# Editing a minibinder against anhydro-N-acetylmuramic acid kinase

The starting design is a 66-residue, three-helix minibinder set against anhydro-N-acetylmuramic acid kinase from Bacteroidota. All structures and binding effects here are computed, not measured.

Target sequence, possibly a single domain: MKIILETDRLYLRELNIQDSEVFYNLNLNPNVIRYTGNSAFKNIEEAKQFLLNYQDYKLNGFGRWAVIEKENEEFLGWCGLKYDKGKNETDIGFRFFEEQWNKGYATESAKACVEYGFEKLNLKTIIGRAMKNNIASIKVLEKIGLQFVNEFDFDEANIGLIYKIENNKAFT

Starting binder: MSELRKKLKKFERRLKSQGSSNPEYYEELIEEFKKALEEYEKTGKLNAGVMERILTAFNWFLYMNN

Predicted structure:
Amino acid sequence: MKIILETDRLYLRELNIQDSEVFYNLNLNPNVIRYTGNSAFKNIEEAKQFLLNYQDYKLNGFGRWAVIEKENEEFLGWCGLKYDKGKNETDIGFRFFEEQWNKGYATESAKACVEYGFEKLNLKTIIGRAMKNNIASIKVLEKIGLQFVNEFDFDEANIGLIYKIENNKAFT
Amino acid sequence: MSELRKKLKKFERRLKSQGSSNPEYYEELIEEFKKALEEYEKTGKLNAGVMERILTAFNWFLYMNN
């Protein structure tokens, strides 16, 4: 097991197929996926196949990571960075079990991921996107230092917001 | 507009706003989706296996997005 980064309460590691059941359960709750546009997995086997085919770590050296609570080894959700090759942009994203909301875990993990992206990956800019009505996600983006840029068409019926943070040390 | 055409439009918009590390794969999936819809509109026949694979891939694209 390789630890990617560590905070006061958390460590982050790559997702793997042993996470299949908990990853299935994370995405089963309609409140968790309310603003993301995806459907729940059909079963644990589909979640396993998704995790087997998640290539971001191999392609980019980073991706969305499992967020683990240090004291009890509990899987809380995922948080991390995703590369968009077409735009040459990297975003911050997160998704947590509903019972783990409002404990500061999203802010704690996302702030650490941004710092990792700037310090270890030498990224110049990190983007955050969320549906406008997803107030909780927008608050996390703001708390970790991202600033509003613009609106965008999220899908046919919904408006999204784009946030950004720049690496002050990467101007050269 | 059919429900499948609405899903194609949503997929195109989500790819445009939140892309991927492998955009060529998803561009090919969009072309397959369009071709399957054209066949359905001409013949009344939809290959359920092909359509399920495409919709599954679109759903998978979304699992790691905000």
């Amino acid at each position: 097991m390789k630890i990617i980064l560590e905070t006061d309460r958390l460590y982050l590691r790559e997702l793997n197929i042993q996470d299949s059941e908990v990853f299935y359960n994370l995405n089963l709750n309609p409140n968790v996926i309310r603003y993301t546009g995806n459907s729940a997995f059909k079963n644990i086997e589909e979640a396993k196949q998704f995790l087997l085919n998640y290539q971001d770590y191999k392609l980019n050296g980073f991706g969305r990571w499992a967020v683990i609570e240090k004291e009890n080894e509990e899987f809380l959700g995922w948080c991390g960075l995703k590369y968009d090759k077409g735009k040459n942009e990297t975003d911050i994203g997160f998704r947590f079990f509903e019972e783990q909301w409002n404990k500061g875990y999203a802010t704690e993990s996302a702030k650490a991921c941004v710092e990792y992206g700037f310090e270890k990956l030498n990224l110049k800019t990190i983007i955050g996107r969320a549906m406008k009505n997803n107030i909780a996600s927008i608050k996390v983006l703001e708390k970790i230092g991202l600033q509003f840029v613009n609106e965008f068409d999220f899908d046919e019926a919904n408006i999204g917001l784009i946030y950004k943070i720049e690496n002050n040390k990467a101007f050269t | 507009m059919s429900e499948l055409r609405k899903k194609l439009k949503k997929f195109e918009r989500r790819l445009k706003s939140q892309g991927s590390s492998n955009p060529e794969y998803y561009e090919e999936l969009i072309e397959e989706f369009k071709k399957a819809l054209e066949e359905y509109e001409k013949t009344g026949k939809l290959n359920a296996g092909v359509m399920e694979r495409i919709l599954t891939a679109f759903n998978w694209f979304l699992y790691m997005n905000n």

The binder's first helix lies along target F152 to E156, and the following loop runs beside target K82 to K85. Its third helix and tail meet the target's G37 to F41 loop and an aromatic pocket around F50. Edited positions are always the binder's.

## S17N and M64F

S17 touches target R129 and F152, while M64 sits among target F23, F50, Y54, R64 and W78. How does this variant compare with the start?

Prediction: It probably outperforms it by far. N17 adds hydrogen bonds to the backbone of target D153 and F154. F64 also reaches target L15, and its ring plausibly fills the aromatic pocket better. Either edit could be responsible, and both carry forward.

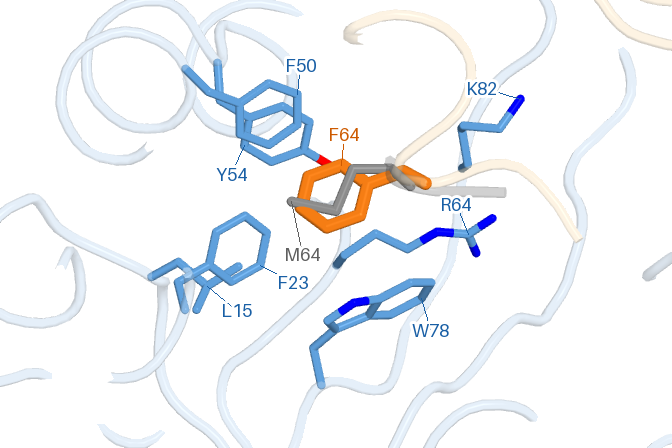
M64F among target L15, F23, F50, Y54 and W78, with the old side chain gray, the new orange and the target blue. Here and below, any dashes link polar atoms that lie close in one sampled model; the description keeps to bonds found in a majority of the models.

## R13F and E24P

R13 forms salt bridges with target D153 and E156; E24 grazes target K85. Do these edits strengthen binding?

Prediction: No, binding gets much weaker. F13 keeps only target D155, and P24 has no lasting contact. Phenylalanine cannot pair with the acidic patch, and proline may disturb the second helix.

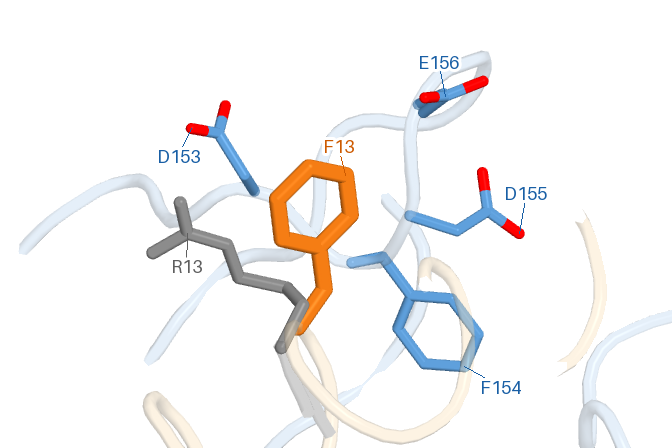
R13F beside target D153, D155 and E156.

## E52A and L62A

E52 pairs with target K42, and L62 rests against target G37 and N38. Does binding go down with alanines here?

Prediction: Yes, it drops sharply. The salt bridge disappears, and A62 no longer covers target G37. Either loss could matter.

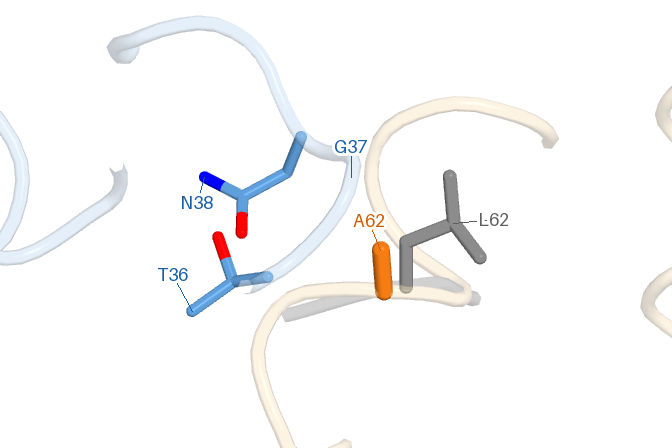
L62A beside target G37 and N38.

## R14H and F64I

R14 hydrogen-bonds to the backbone of target T36 and touches target F154 and D155; F64 fills the aromatic pocket. Do these edits help or hurt?

Prediction: They hurt badly. H14 retains only target F154, while I64 loses target L15, F23 and W78. Both replacements seem to lack the necessary reach.

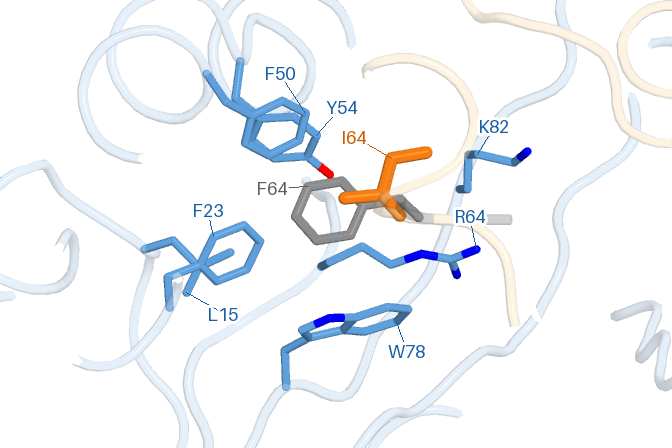
F64I among target F23, F50, Y54 and W78.

## F64L and N65Y

F64 reaches target L15 in the pocket, and N65 hydrogen-bonds to target K82. How does this variant compare with the best design so far?

Prediction: It probably falls far short. L64 keeps the aromatic neighbours but misses target L15. Y65 exchanges the K82 bond for a backbone bond to target R95. Poorer pocket filling or a bulky tyrosine could be the cause.

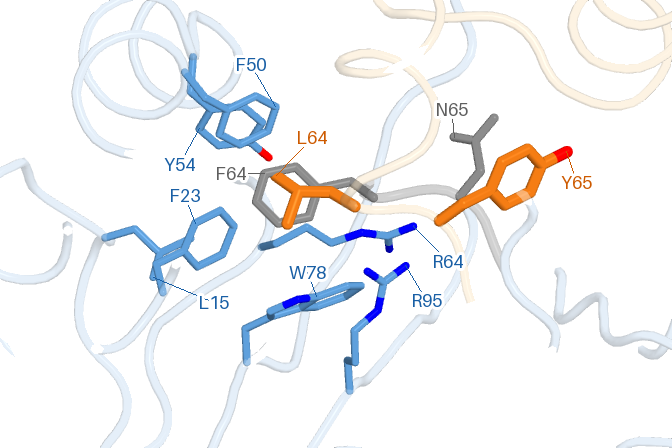
F64L and N65Y near target L15, F50, W78 and R95.

## L62H and N66M

L62 covers target G37 and N38, while N66 only brushes target G93, F94 and their neighbours. Do these edits strengthen binding?

Prediction: No, binding gets weaker. H62 keeps leucine's partners, and M66 settles against target G93, F94, S137 and L141. Binder N17, Q18 and G19 each lose a hydrogen bond, which may outweigh the added packing.

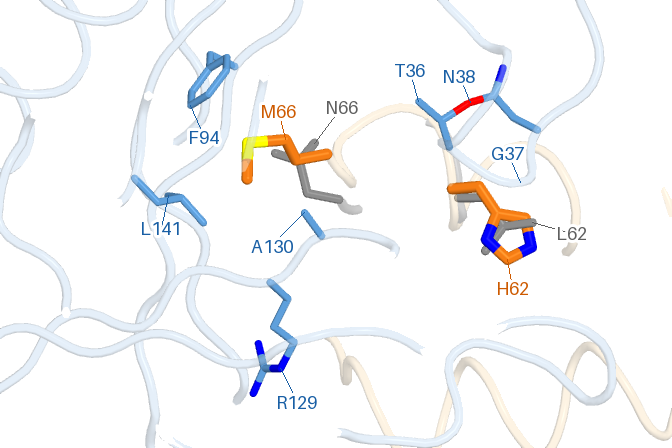
N66M and L62H near target G37, N38, F94 and L141.

## Q18E and Y63A

Q18 hydrogen-bonds to target D91 and touches target R129. Y63 lies against target N27, N38, S39, F41 and F50, hydrogen-bonding to the backbone of target S39 to F41. Does binding go down?

Prediction: No, it goes up. E18 makes a backbone hydrogen bond to target K82, and its charge may suit that basic neighbour. A63 keeps only target F50 and R95, while binder N59 gains hydrogen bonds to target N38. Removing the ring may let the helix settle, though the contacts do not fully explain the gain. Both edits carry forward.

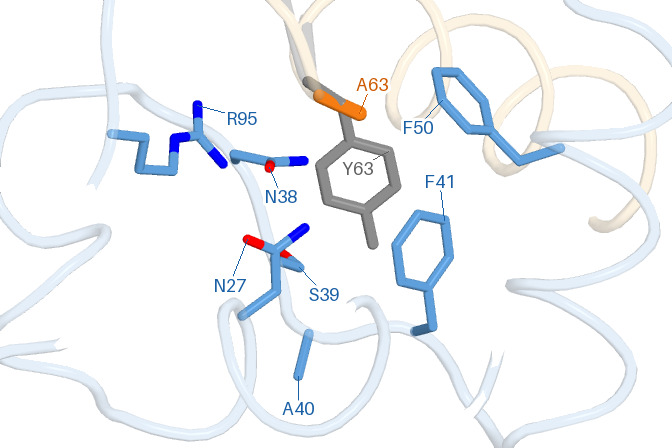
Y63A beside target N38, S39, F41 and F50.

## M51K and N66Q

M51 has no lasting target contact, and N66 hydrogen-bonds to the backbone of target R129. Do these edits help or hurt?

Prediction: Neither. K51 also stays clear of the target, and Q66 trades the hydrogen bond for contact with target G93. Both positions seem to tolerate these changes, which are not kept.

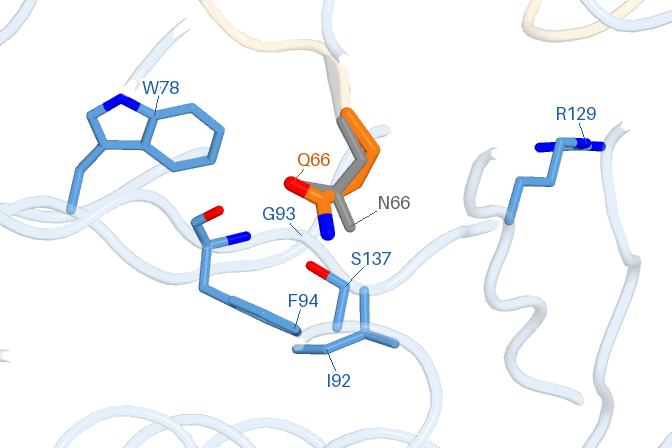
N66Q near target G93, F94 and R129.

## E18R and L62F

E18 bonds through its backbone to target K82; L62 touches target G37, N38 and R95. How does this variant compare with the best design so far?

Prediction: It probably does far worse. F62 keeps the same partners, but R18 brings positive charge close to target K82 and against target R129. Repulsion is a plausible cause, although the larger ring may contribute.

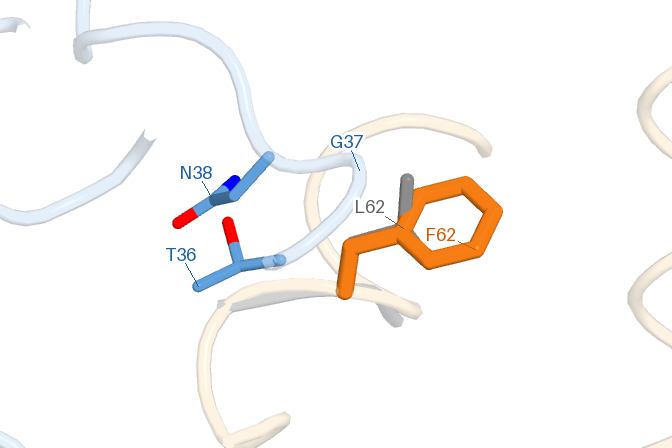
L62F beside target T36, G37 and N38.

## K9E and R14G

K9 skims target E156, and R14 holds target T36, F154 and D155. Do these edits strengthen binding?

Prediction: No, binding weakens greatly. Neither new residue holds the target, the binder shifts, and its R13 loses target D153 and D155. Glycine removes a likely anchor and may loosen the helix, while E9 could repel the acidic patch.

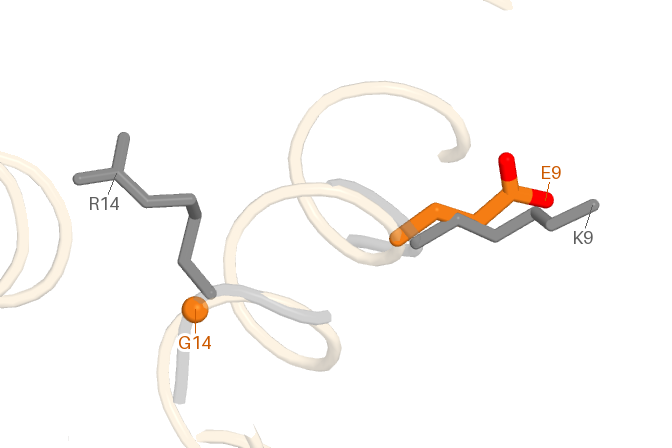
R14G and K9E, with the old binder laid onto the new pose and no target residue close enough to draw.

## R13H and S21E

R13 pairs with target D153 and E156; S21 hydrogen-bonds to target N60 and the backbone of target Y83. Does binding go down?

Prediction: Yes, it drops steeply. The binder moves, leaving H13 without a steady partner and E21 just brushing target Q55. Histidine is mostly uncharged, and glutamate may be too large for serine's niche.

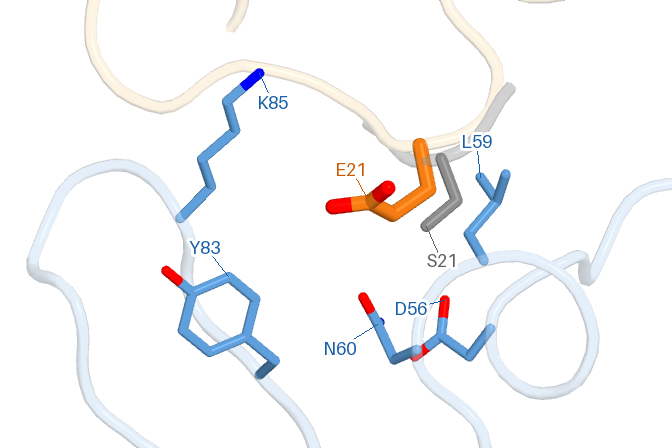
S21E near target D56, N60 and Y83, with the old binder laid onto the new pose.

## R14P and L62H

R14 bridges target T36 and the F154 loop, while L62 covers target G37 and N38. Do these edits help or hurt?

Prediction: They hurt greatly. The binder cannot be placed reliably, so its new contacts are unknown. Proline may break the first helix as well as removing arginine's hold.

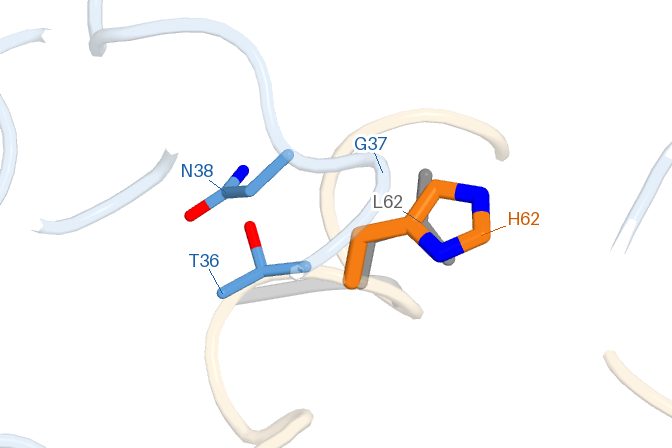
L62H beside target T36, G37 and N38.

## N17E and N65S

N17 touches target F152 and hydrogen-bonds to target K87, R129, D153 and F154. N65 bonds through its backbone to target R95. How does this variant compare with the best design so far?

Prediction: It probably underperforms by a wide margin. S65 keeps its bond, but the binder shifts and E17 merely grazes target G86. Glutamate lacks asparagine's side-chain hydrogen-bond donor and may be repelled by target D153.

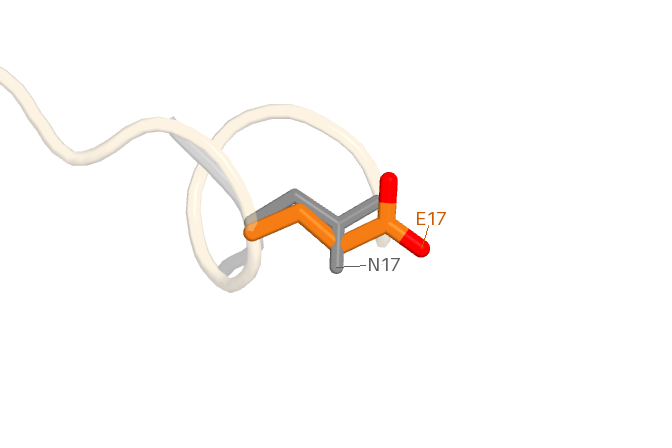
N17E, with the old binder laid onto the new pose and no target residue close enough to draw.

## R13S and E18W

R13 engages the acidic patch, and E18 bonds to target K82. Do these edits strengthen binding?

Prediction: No, binding is far weaker. S13 touches only target D155, while W18 lies against target R129, F152 and F154. The new packing apparently cannot make up for the lost charges.

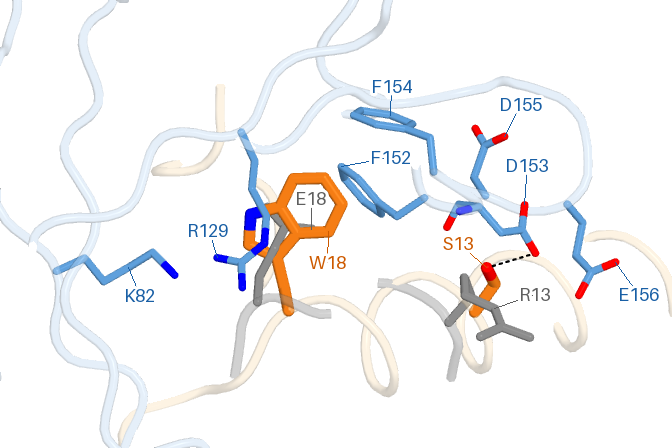
E18W and R13S near target R129, F152, F154 and D155.

## K10Y and R14L

K10 sits at the edge of target D155 to A157, and R14 holds target T36, F154 and D155. Does binding go down?

Prediction: Yes, it falls a long way. The binder shifts, and neither replacement keeps a target contact. Both remove positive charge near the acidic loop, and leucine cannot supply arginine's hydrogen bond.

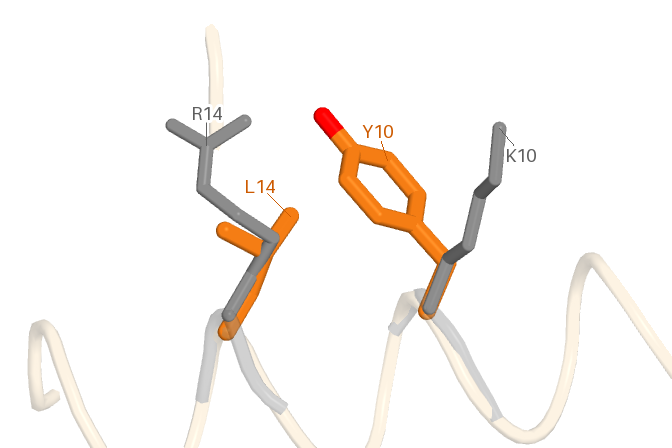
R14L and K10Y, with the old binder laid onto the new pose and no target residue close enough to draw.

## N17M and N59T

N17 hydrogen-bonds to the backbone of target D153 and F154; N59 bonds to target N38 and S39. Do these edits help or hurt?

Prediction: They hurt considerably. M17 keeps target K87, R129 and F152 but loses the bonds to D153 and F154. T59 touches only target F41, and binder R13 loses its salt bridges. Both sites seem to suit an amide.

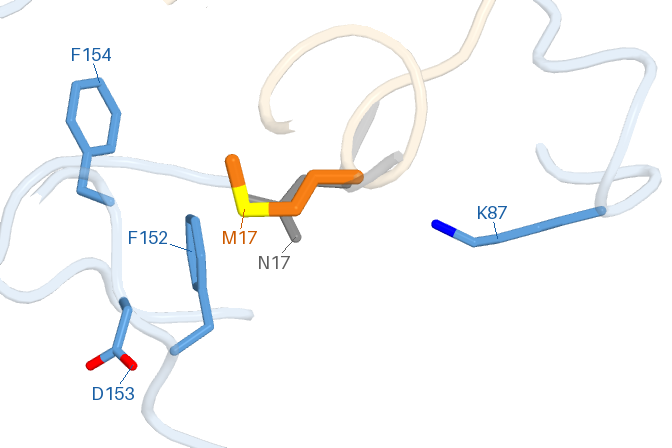
N17M beside target F152, D153 and F154.

## E18R and S20R

E18 and S20 make backbone hydrogen bonds to target K82 and K85, respectively. How does this variant compare with the best design so far?

Prediction: It probably does much worse. Both bonds vanish, the arginines make only glancing contact, and binder R13 loses target D153 and D155. Bulky positive residues likely sit poorly beside this lysine-rich stretch.

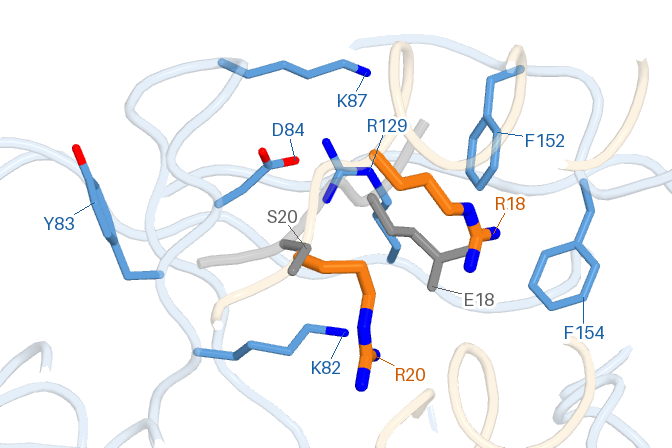
E18R and S20R near target K82, D84, K87 and R129.

## What this target wants

The best design overall carries S17N, Q18E, Y63A and M64F. It is predicted to bind far better than the start, with a confidently modelled interface.

Final binder: MSELRKKLKKFERRLKNEGSSNPEYYEELIEEFKKALEEYEKTGKLNAGVMERILTAFNWFLAFNN

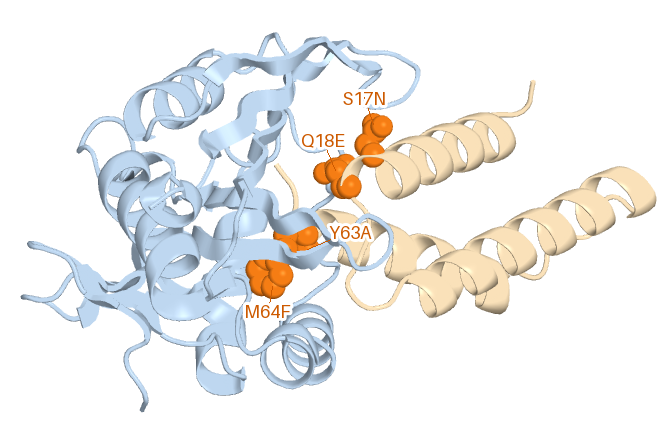
The final complex, with the target pale blue, the binder pale orange and side chains that differ from the start as orange spheres.

Because edits come in pairs, preferences at single positions are inferences. In the first helix, the predictions favor arginines at binder positions 13 and 14, facing the target's acidic D153 to E156 stretch and T36. They favor asparagine at 17 for bonding to the target backbone, glutamate at 18 near target K82, and small serines at 20 and 21.

At the other end, they favor phenylalanine at binder position 64 in the aromatic pocket, leucine at 62 over target G37 and N38, and asparagine at 59 for hydrogen bonds. Alanine suffices at 63, and 51 and 66 appear to have some latitude. Binder E52 pairs with target K42, while binder W60, never edited, lies against target F50.

The predictions argue against removing either arginine, placing positive charge at 18, putting proline or glycine at 14, and replacing the ring at 64 with a branched aliphatic side chain.